The target was 1,5-anhydro-D-fructose reductase from Pseudomonadota, or possibly one domain of it: MKQIRTGLIGTGYIGRCHAIAYSQVATVFPLKAELVLDYLAEITPELAEQKAREFGFKRATGNWRDIVNDPNIDVIDICTPNFLHKEIALAAIANGKHVYSENLLH

The starting design was a 67-residue minibinder: NDDDIDERIIAFLEDIIAEVFEAAMELKEEDEDDDDEEIKKVVKKAIKQAVERYNTLQGNPKIINIL

The two are predicted to dock like this:
């Protein structure tokens, strides 16, 4: 089965809701791909590791650039405070990633 | 081919998380409870709505079986 590997950057309320959505989509709709909760970033490695365990992500980092630069990540979901969205989105696009963002970043 | 399927699934997921965002914001306004079970119910409803919208826009429900 094809894998789609997600990177989650930020773990506030919306980030938690997105992580739950990724884990629940297969219960509602049989996708022809596996959604992999692969890499999670927060402001420190310790918080990232805690949130990765809580959200069910395989890997954690205190540096969102580790996710953006990882060749195995297909999609980057930006759930940080708004002031970081543009920088992260531009870096992700420069690395050929699909970007999910709910704010007015354009 | 596999690349086309990936792009369609990724776009479908984006529609799902947009629905989840709207539903999550409404839940937060009415209930500040962080209960994961309540969030799961709202999220599943949002996913179902995204699926129904996708089927309607793409026509027949058989199109869903391609994703």
């Amino acid at each position: 089965m094809k894998q789609i590997r997600t990177g989650l950057i930020g773990t506030g309320y919306i980030g938690r809701c997105h992580a739950i959505a990724y884990s629940q989509v297969a219960t509602v709709f049989p996708l022809k791909a596996e959604l992999v909760l692969d890499y999670l970033a927060e402001i420190t490695p310790e918080l990232a590791e805690q949130k990765a365990r809580e959200f069910g992500f395989k890997r954690a980092t205190g540096n969102w650039r580790d996710i953006v630069n990882d060749p195995n990540i297909d999609v980057i979901d930006i759930c940080t405070p708004n002031f970081l969205h543009k920088e992260i989105a531009l870096a992700a696009i420069a690395n050929g990633k699909h970007v999910y963002s709910e704010n007015l970043l354009h | 081919n596999d690349d086309d399927i990936d792009e369609r699934i990724i776009a479908f997921l984006e529609d799902i998380i947009a629905e989840v965002f709207e539903a999550a914001m409404e839940l937060k306004e009415e209930d500040e409870d962080d209960d994961d079970e309540e969030i799961k119910k709202v999220v599943k409803k949002a996913i179902k709505q995204a699926v129904e919208r996708y089927n309607t826009l793409q026509g027949n429900p058989k199109i869903i079986n391609i994703l």

The binder's first two helices lay against a helical stretch of the target running from Tyr13 to Val28. The site continued into a loop bearing Phe29, Leu31 and Lys32, and onto strands carrying Ile4, Leu35 and Tyr100. All structures and outcomes here were predicted computationally, and none was tested by experiment.

Each step mutated the best binder so far, called the template, and was judged against it.

## Step 1: D33E

Asp33, in the loop after the binder's first helix, had no steady contact with the target. Against the starting design, D33E was predicted to bind more strongly, and it became the template. Glu33 packed on the target's Tyr13. Glutamate keeps the charge but adds a methylene, which probably supplied the reach to meet the ring.

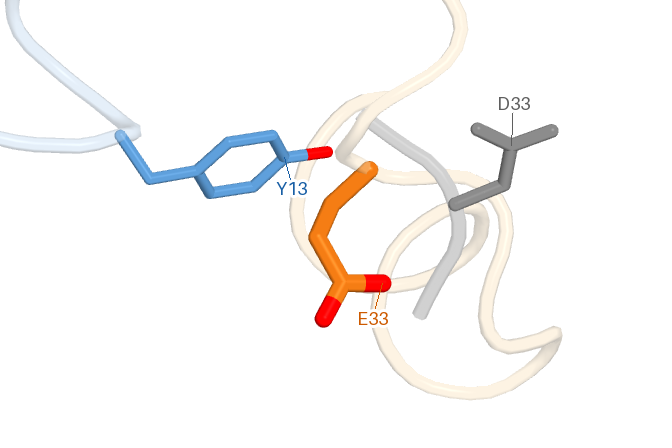
D33E beside the target's Tyr13, with the old side chain in gray, the new one in orange and target residues in blue. Here and below, any dashes link polar atoms that lie close in one sampled model; only those that persist from model to model count as bonds in the text.

## Step 2: F21L/K48E/I64L

Phe21 in the binder's first helix touched the target's Ile14 and Glu102, and Lys48 in the second touched Val28. Ile64, in the third, had no steady partner. The F21L/K48E/I64L variant showed essentially unchanged predicted binding, so the template stayed. Leu21 kept only Glu102 and Glu48 merely grazed Val28, while Leu64 settled against the target's Phe29. Losses and gains may have cancelled.

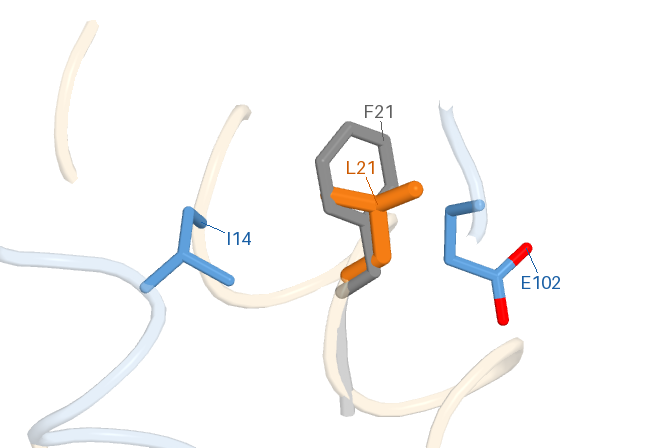
F21L with the target's Ile14 and Glu102.

## Step 3: I17K

Ile17, in the binder's first helix, rested against the target's His18, Tyr22 and Tyr100. With I17K, the binder underperformed the template in the prediction. Lys17 kept those neighbours and even added a hydrogen bond to Tyr22 and a salt bridge to the target's Asp77, although packing loosened at binder Ile10 and Val20. The new bonds probably could not repay the cost of pulling a charge out of water and into an aromatic pocket.

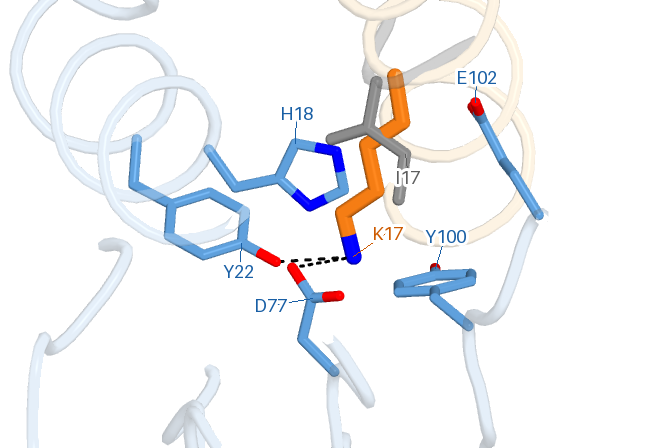
I17K among the target's His18, Tyr22, Asp77, Tyr100 and Glu102.

## Step 4: K28N

Near the end of the binder's first helix, Lys28 lay against the target's Tyr13. Predicted binding under K28N was impaired. Asn28 found no lasting contact, and binder Glu33 also came away from Tyr13. Lysine's long hydrocarbon stem can rest on an aromatic ring, and the short, polar asparagine was apparently a poor substitute.

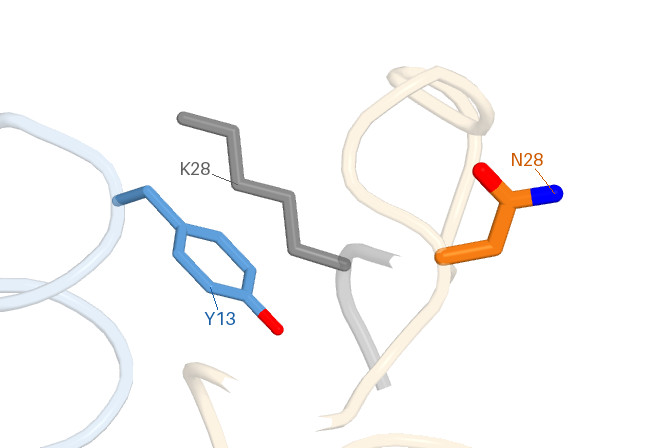
K28N next to the target's Tyr13.

## Step 5: E14L

Glu14, in the binder's first helix, packed on the target's Tyr100. Compared with the template, E14L came out weaker in the model. Leu14 still touched the ring, but binder Ile10 and Leu13 both lost it, and Ile10's backbone hydrogen bond to Tyr100 disappeared. The branched leucine may have shifted how the helix sat against this strand.

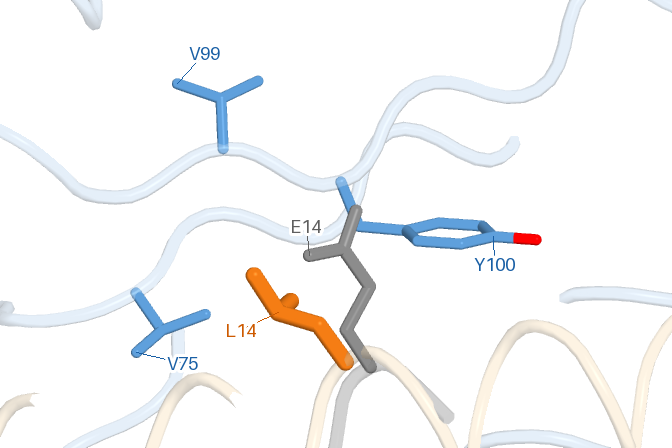
E14L with the target's Val75, Val99 and Tyr100.

## Step 6: I10E

Ile10, also in the first helix, nestled among the target's Ile4, Val75, His98 and Tyr100, with its backbone hydrogen-bonded to Tyr100. The I10E variant showed sharply reduced predicted binding. The model could no longer place the binder with confidence, leaving no new contacts to inspect. A carboxylate was probably too costly to bury in this largely nonpolar patch.

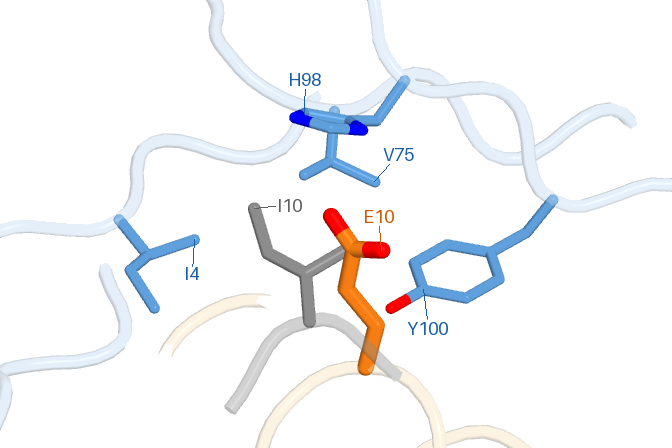
The I10E position with the target's Ile4, Val75, His98 and Tyr100.

## Step 7: V20L

Val20 faced the target's helix from the binder's first helix, touching Cys17 and Ala21. With V20L, the binder was predicted to fall far short of the template. No reliable bound arrangement emerged. Small residues such as cysteine and alanine let helices approach closely, so the extra carbon of leucine may simply not have fitted.

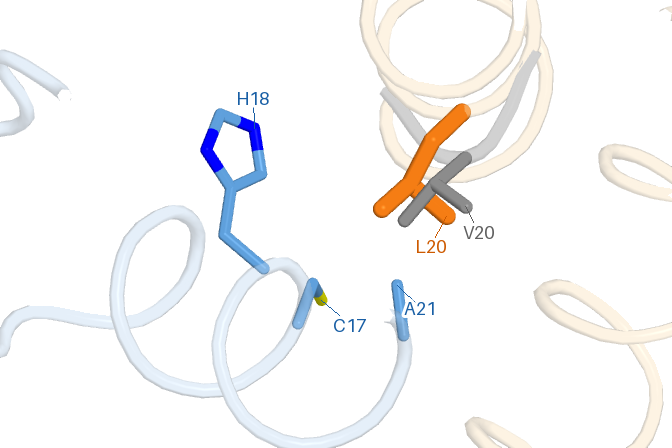
The V20L position with the target's Cys17, His18 and Ala21.

## Step 8: L13A/K28Y/D34N

Binder Leu13, in the first helix, touched the target's Val25, Leu35 and Tyr100. Lys28 lay on the target's Tyr13, and Asp34 in the binder's loop had no steady partner. Modelled binding suffered under L13A/K28Y/D34N. Ala13 no longer reached Val25, and Asn34 only brushed the target's Tyr13 and Arg16. Tyr28 kept the Tyr13 contact, but binder Glu33 lost it. An underfilled pocket at position 13 was a plausible cause, though no mutation was tested alone.

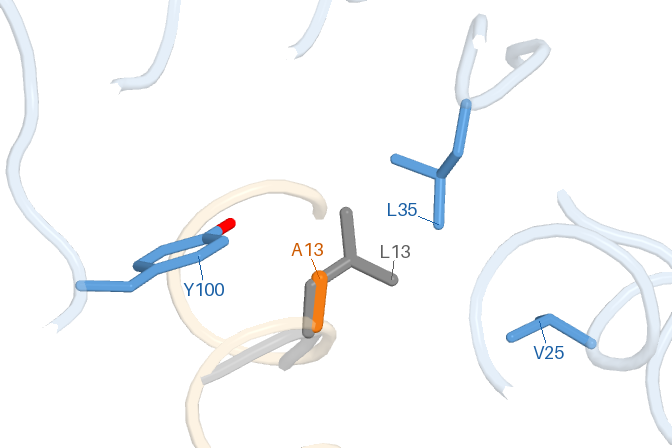
L13A with the target's Val25, Leu35 and Tyr100.

## Step 9: E14L/K28A/I63V

This step combined mutations at binder Glu14, which touched the target's Tyr100, Lys28, which touched Tyr13, and Ile63, which had no steady contact from the third helix. Against the template, E14L/K28A/I63V was predicted to be much weaker. Leu14 only skimmed the target's Val75, Val99 and Tyr100, and binder Ile10 and Leu13 lost their hold on Tyr100, as in step 5. Ala28 still met Tyr13, and Val63 stayed clear of the target. E14L probably explained part of the drop, but the contacts did not explain why it was larger this time.

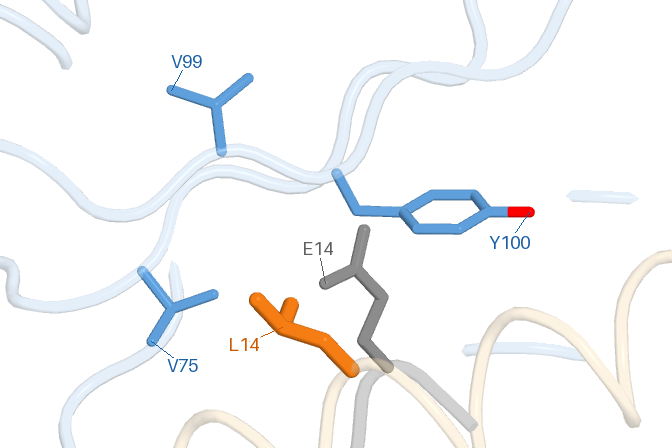
E14L, from the combined variant, with the target's Val75, Val99 and Tyr100.

## Step 10: L13F

Binder Leu13 sat in the hydrophobic pocket formed by the target's Val25, Leu35 and Tyr100. The L13F variant showed reduced binding in the prediction. Phe13 kept these partners and added Leu31, but binder Ile10 slipped off the target's Ile4, and binder Val20 off Ala21. The bulky ring may have propped the helix away from the surface on both sides.

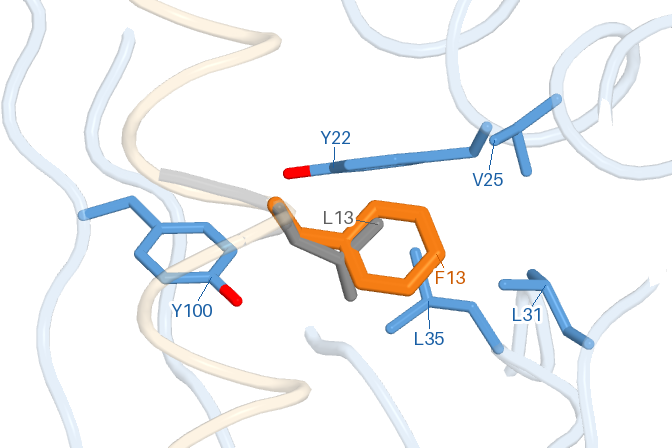
L13F among the target's Tyr22, Val25, Leu31, Leu35 and Tyr100.

## Step 11: D6N/I10V/I63V

Asp6, early in the binder's first helix, formed a salt bridge with the target's Lys2. Ile10 occupied the patch around the target's Ile4, Val75, His98 and Tyr100, while Ile63 had no steady contact. With D6N/I10V/I63V, the binder was predicted to perform much like the template, which was retained. Asn6 gave up the salt bridge and only grazed Lys2 and Ile4, and Val63 remained out of contact. Val10 kept all of isoleucine's partners and the backbone hydrogen bond, suggesting that a slightly smaller nonpolar side chain could do the same job.

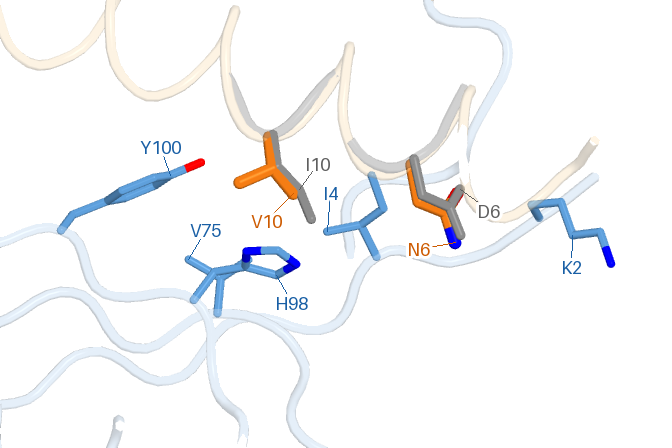
I10V and D6N with the target's Lys2, Ile4, Val75, His98 and Tyr100.

## Step 12: V43L

Val43, in the binder's second helix, packed on the target's Ile20 and Ala21. Predicted binding was severely impaired by V43L. Leu43 touched the target's Cys17 and Ile20 but left Ala21, and binder Ile47 lost the target's Val25. As with V20L, a longer side chain had been placed opposite Ala21, and it probably pushed the helices out of their close fit.

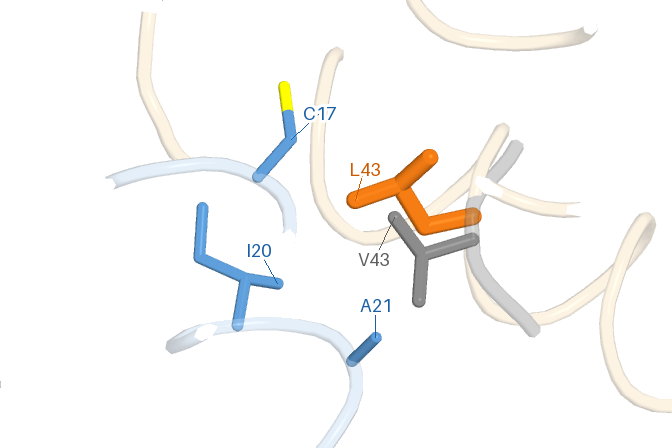
V43L against the target's Cys17, Ile20 and Ala21.

## Step 13: D6E

Binder Asp6 both packed on the target's Lys2 and formed a salt bridge with it. D6E was computed to bind more strongly than the template and took its place, carrying D33E along. Glu6 still lay against Lys2, but the salt bridge was absent from this model, and binder Phe12 lost the target's Leu31. The contacts did not account for the gain. One possibility is that glutamate, a better helix former than aspartate, steadied the first helix.

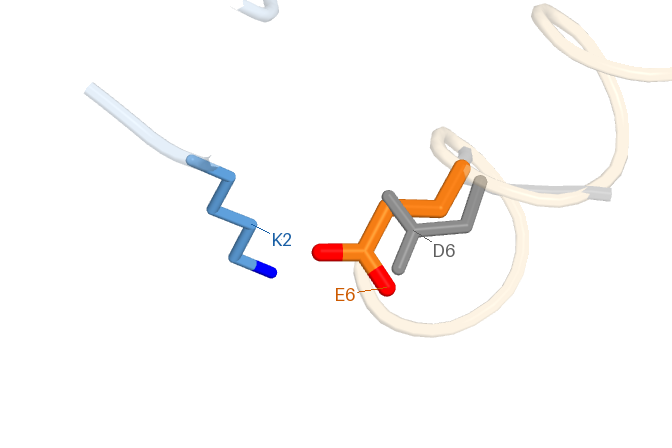
D6E beside the target's Lys2.

## Step 14: L13I/F21T/I39V

In the current template, Leu13 touched the target's Leu35 and Tyr100, and Phe21 touched Ile14 and Glu102. Ile39, in the binder's second helix, met the target's Tyr13 and Ile20. The L13I/F21T/I39V variant showed improved predicted binding and became the new template.

Ile13 kept its partners and also reached the target's Tyr22, Val25 and Leu31. Thr21 retained phenylalanine's contacts and added a hydrogen bond to the target's His18, while Val39 made only light contact. Nearby, binder Phe12 regained Leu31 and binder Met25 met the target's Ile14. A better-fitting shape at position 13 and the new polar bond could both have helped, but the step could not separate their effects.

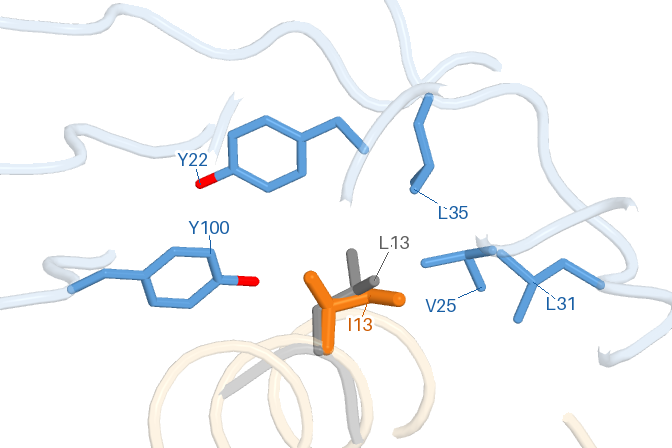
L13I among the target's Tyr22, Val25, Leu31, Leu35 and Tyr100.

## Step 15: K44R

Lys44, in the binder's second helix, packed on the target's Val28 and shared a backbone hydrogen bond with Gln24. K44R and the template were about equivalent in the prediction, so the lysine stayed. Arg44 kept Val28 and hydrogen-bonded to the target's Gln24 and Thr27. These bonds were probably exposed enough that water could serve nearly as well.

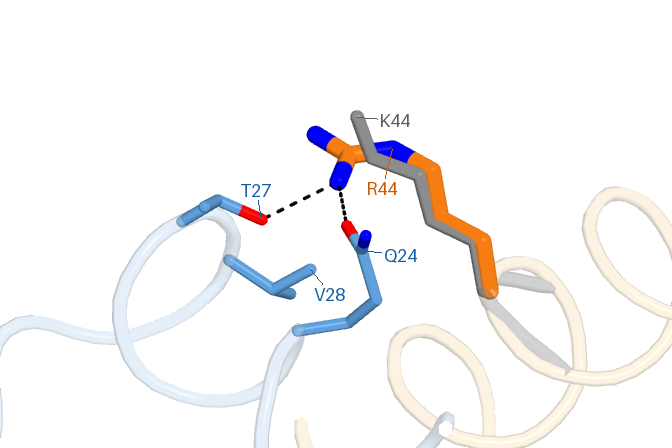
K44R with the target's Gln24, Thr27 and Val28.

## Step 16: M25E

Met25, late in the binder's first helix, touched the target's Ile14. The M25E variant showed little change in predicted binding and was not carried forward. Glu25 still packed on Ile14, but it brought a like charge near the target's Glu102, and binder Thr21 lost its packing on both. These changes apparently cost little, perhaps because the charge could stay in water at the rim of the site.

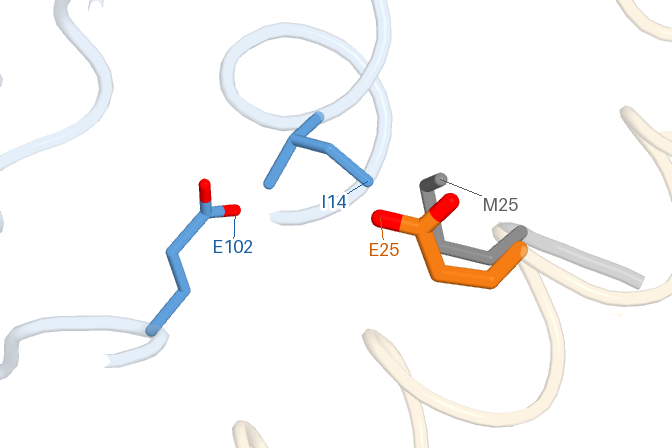
M25E with the target's Ile14 and Glu102.

## Step 17: I5E

Ile5, near the start of the binder's first helix, had no steady contact with the target. With I5E, the binder was expected to perform about as well as the template, which again stayed. Glu5 just brushed the target's Lys32, and binder Thr21 lost contact with Glu102. The opposite charges formed no salt bridge, which may explain why little was gained.

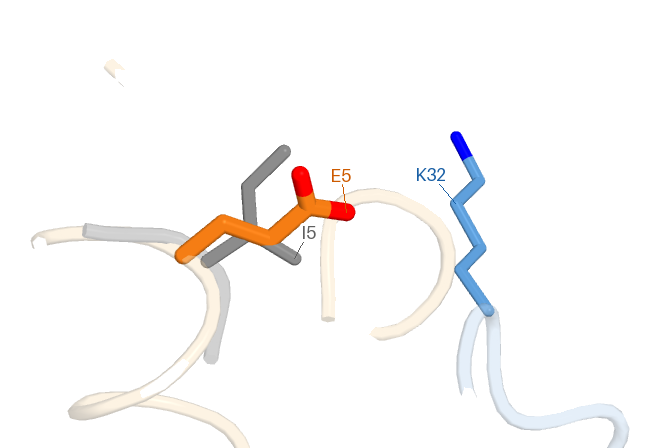
I5E near the target's Lys32.

## The resulting design

The best design was the template from step 14, carrying D6E/L13I/F21T/D33E/I39V: NDDDIEERIIAFIEDIIAEVTEAAMELKEEDEEDDDEEVKKVVKKAIKQAVERYNTLQGNPKIINIL

It was predicted to bind far better than the starting design, with a confidently modelled interface. In this model, binder Glu6 did form a salt bridge with the target's Lys2.

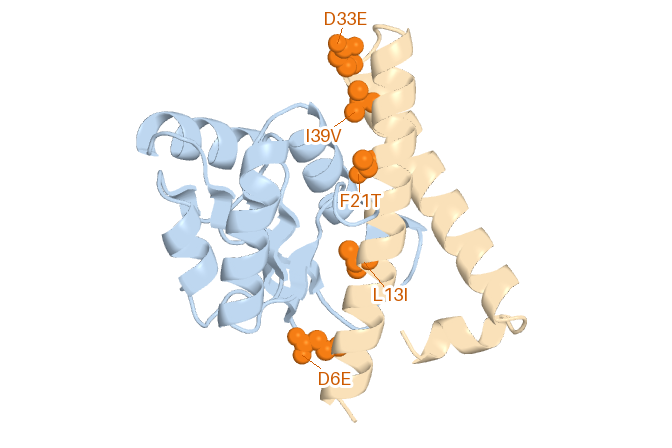
The final complex, with the target in pale blue, the binder in pale orange and the side chains that differ from the start as orange spheres.

## What this target wants

The predictions favored a nonpolar ridge on the binder's first helix, at positions 10, 13 and 17, packed around the target's Tyr100 and its neighbours. Isoleucine suited all three, and valine appeared acceptable at 10. Glutamate at 10 and lysine at 17 were disfavored, even when the lysine found a salt bridge. Position 13 seemed to want a medium-sized aliphatic residue, since phenylalanine and an alanine-containing variant both fared worse. Glu14 was preferred to leucine, with which Ile10's backbone hydrogen bond to Tyr100 was lost.

Opposite the target's Ala21, the models favored compact valines at binder positions 20 and 43. Leucine at either brought a large predicted loss.

Toward the edges, the predictions favored long charged side chains: Lys28 and Glu33 against the target's Tyr13, and Glu6 beside its Lys2. A small polar threonine at binder position 21 fitted next to the target's His18, though its own contribution was never isolated. Binder positions 5, 25 and 44 accepted the substitutions tried with little predicted effect.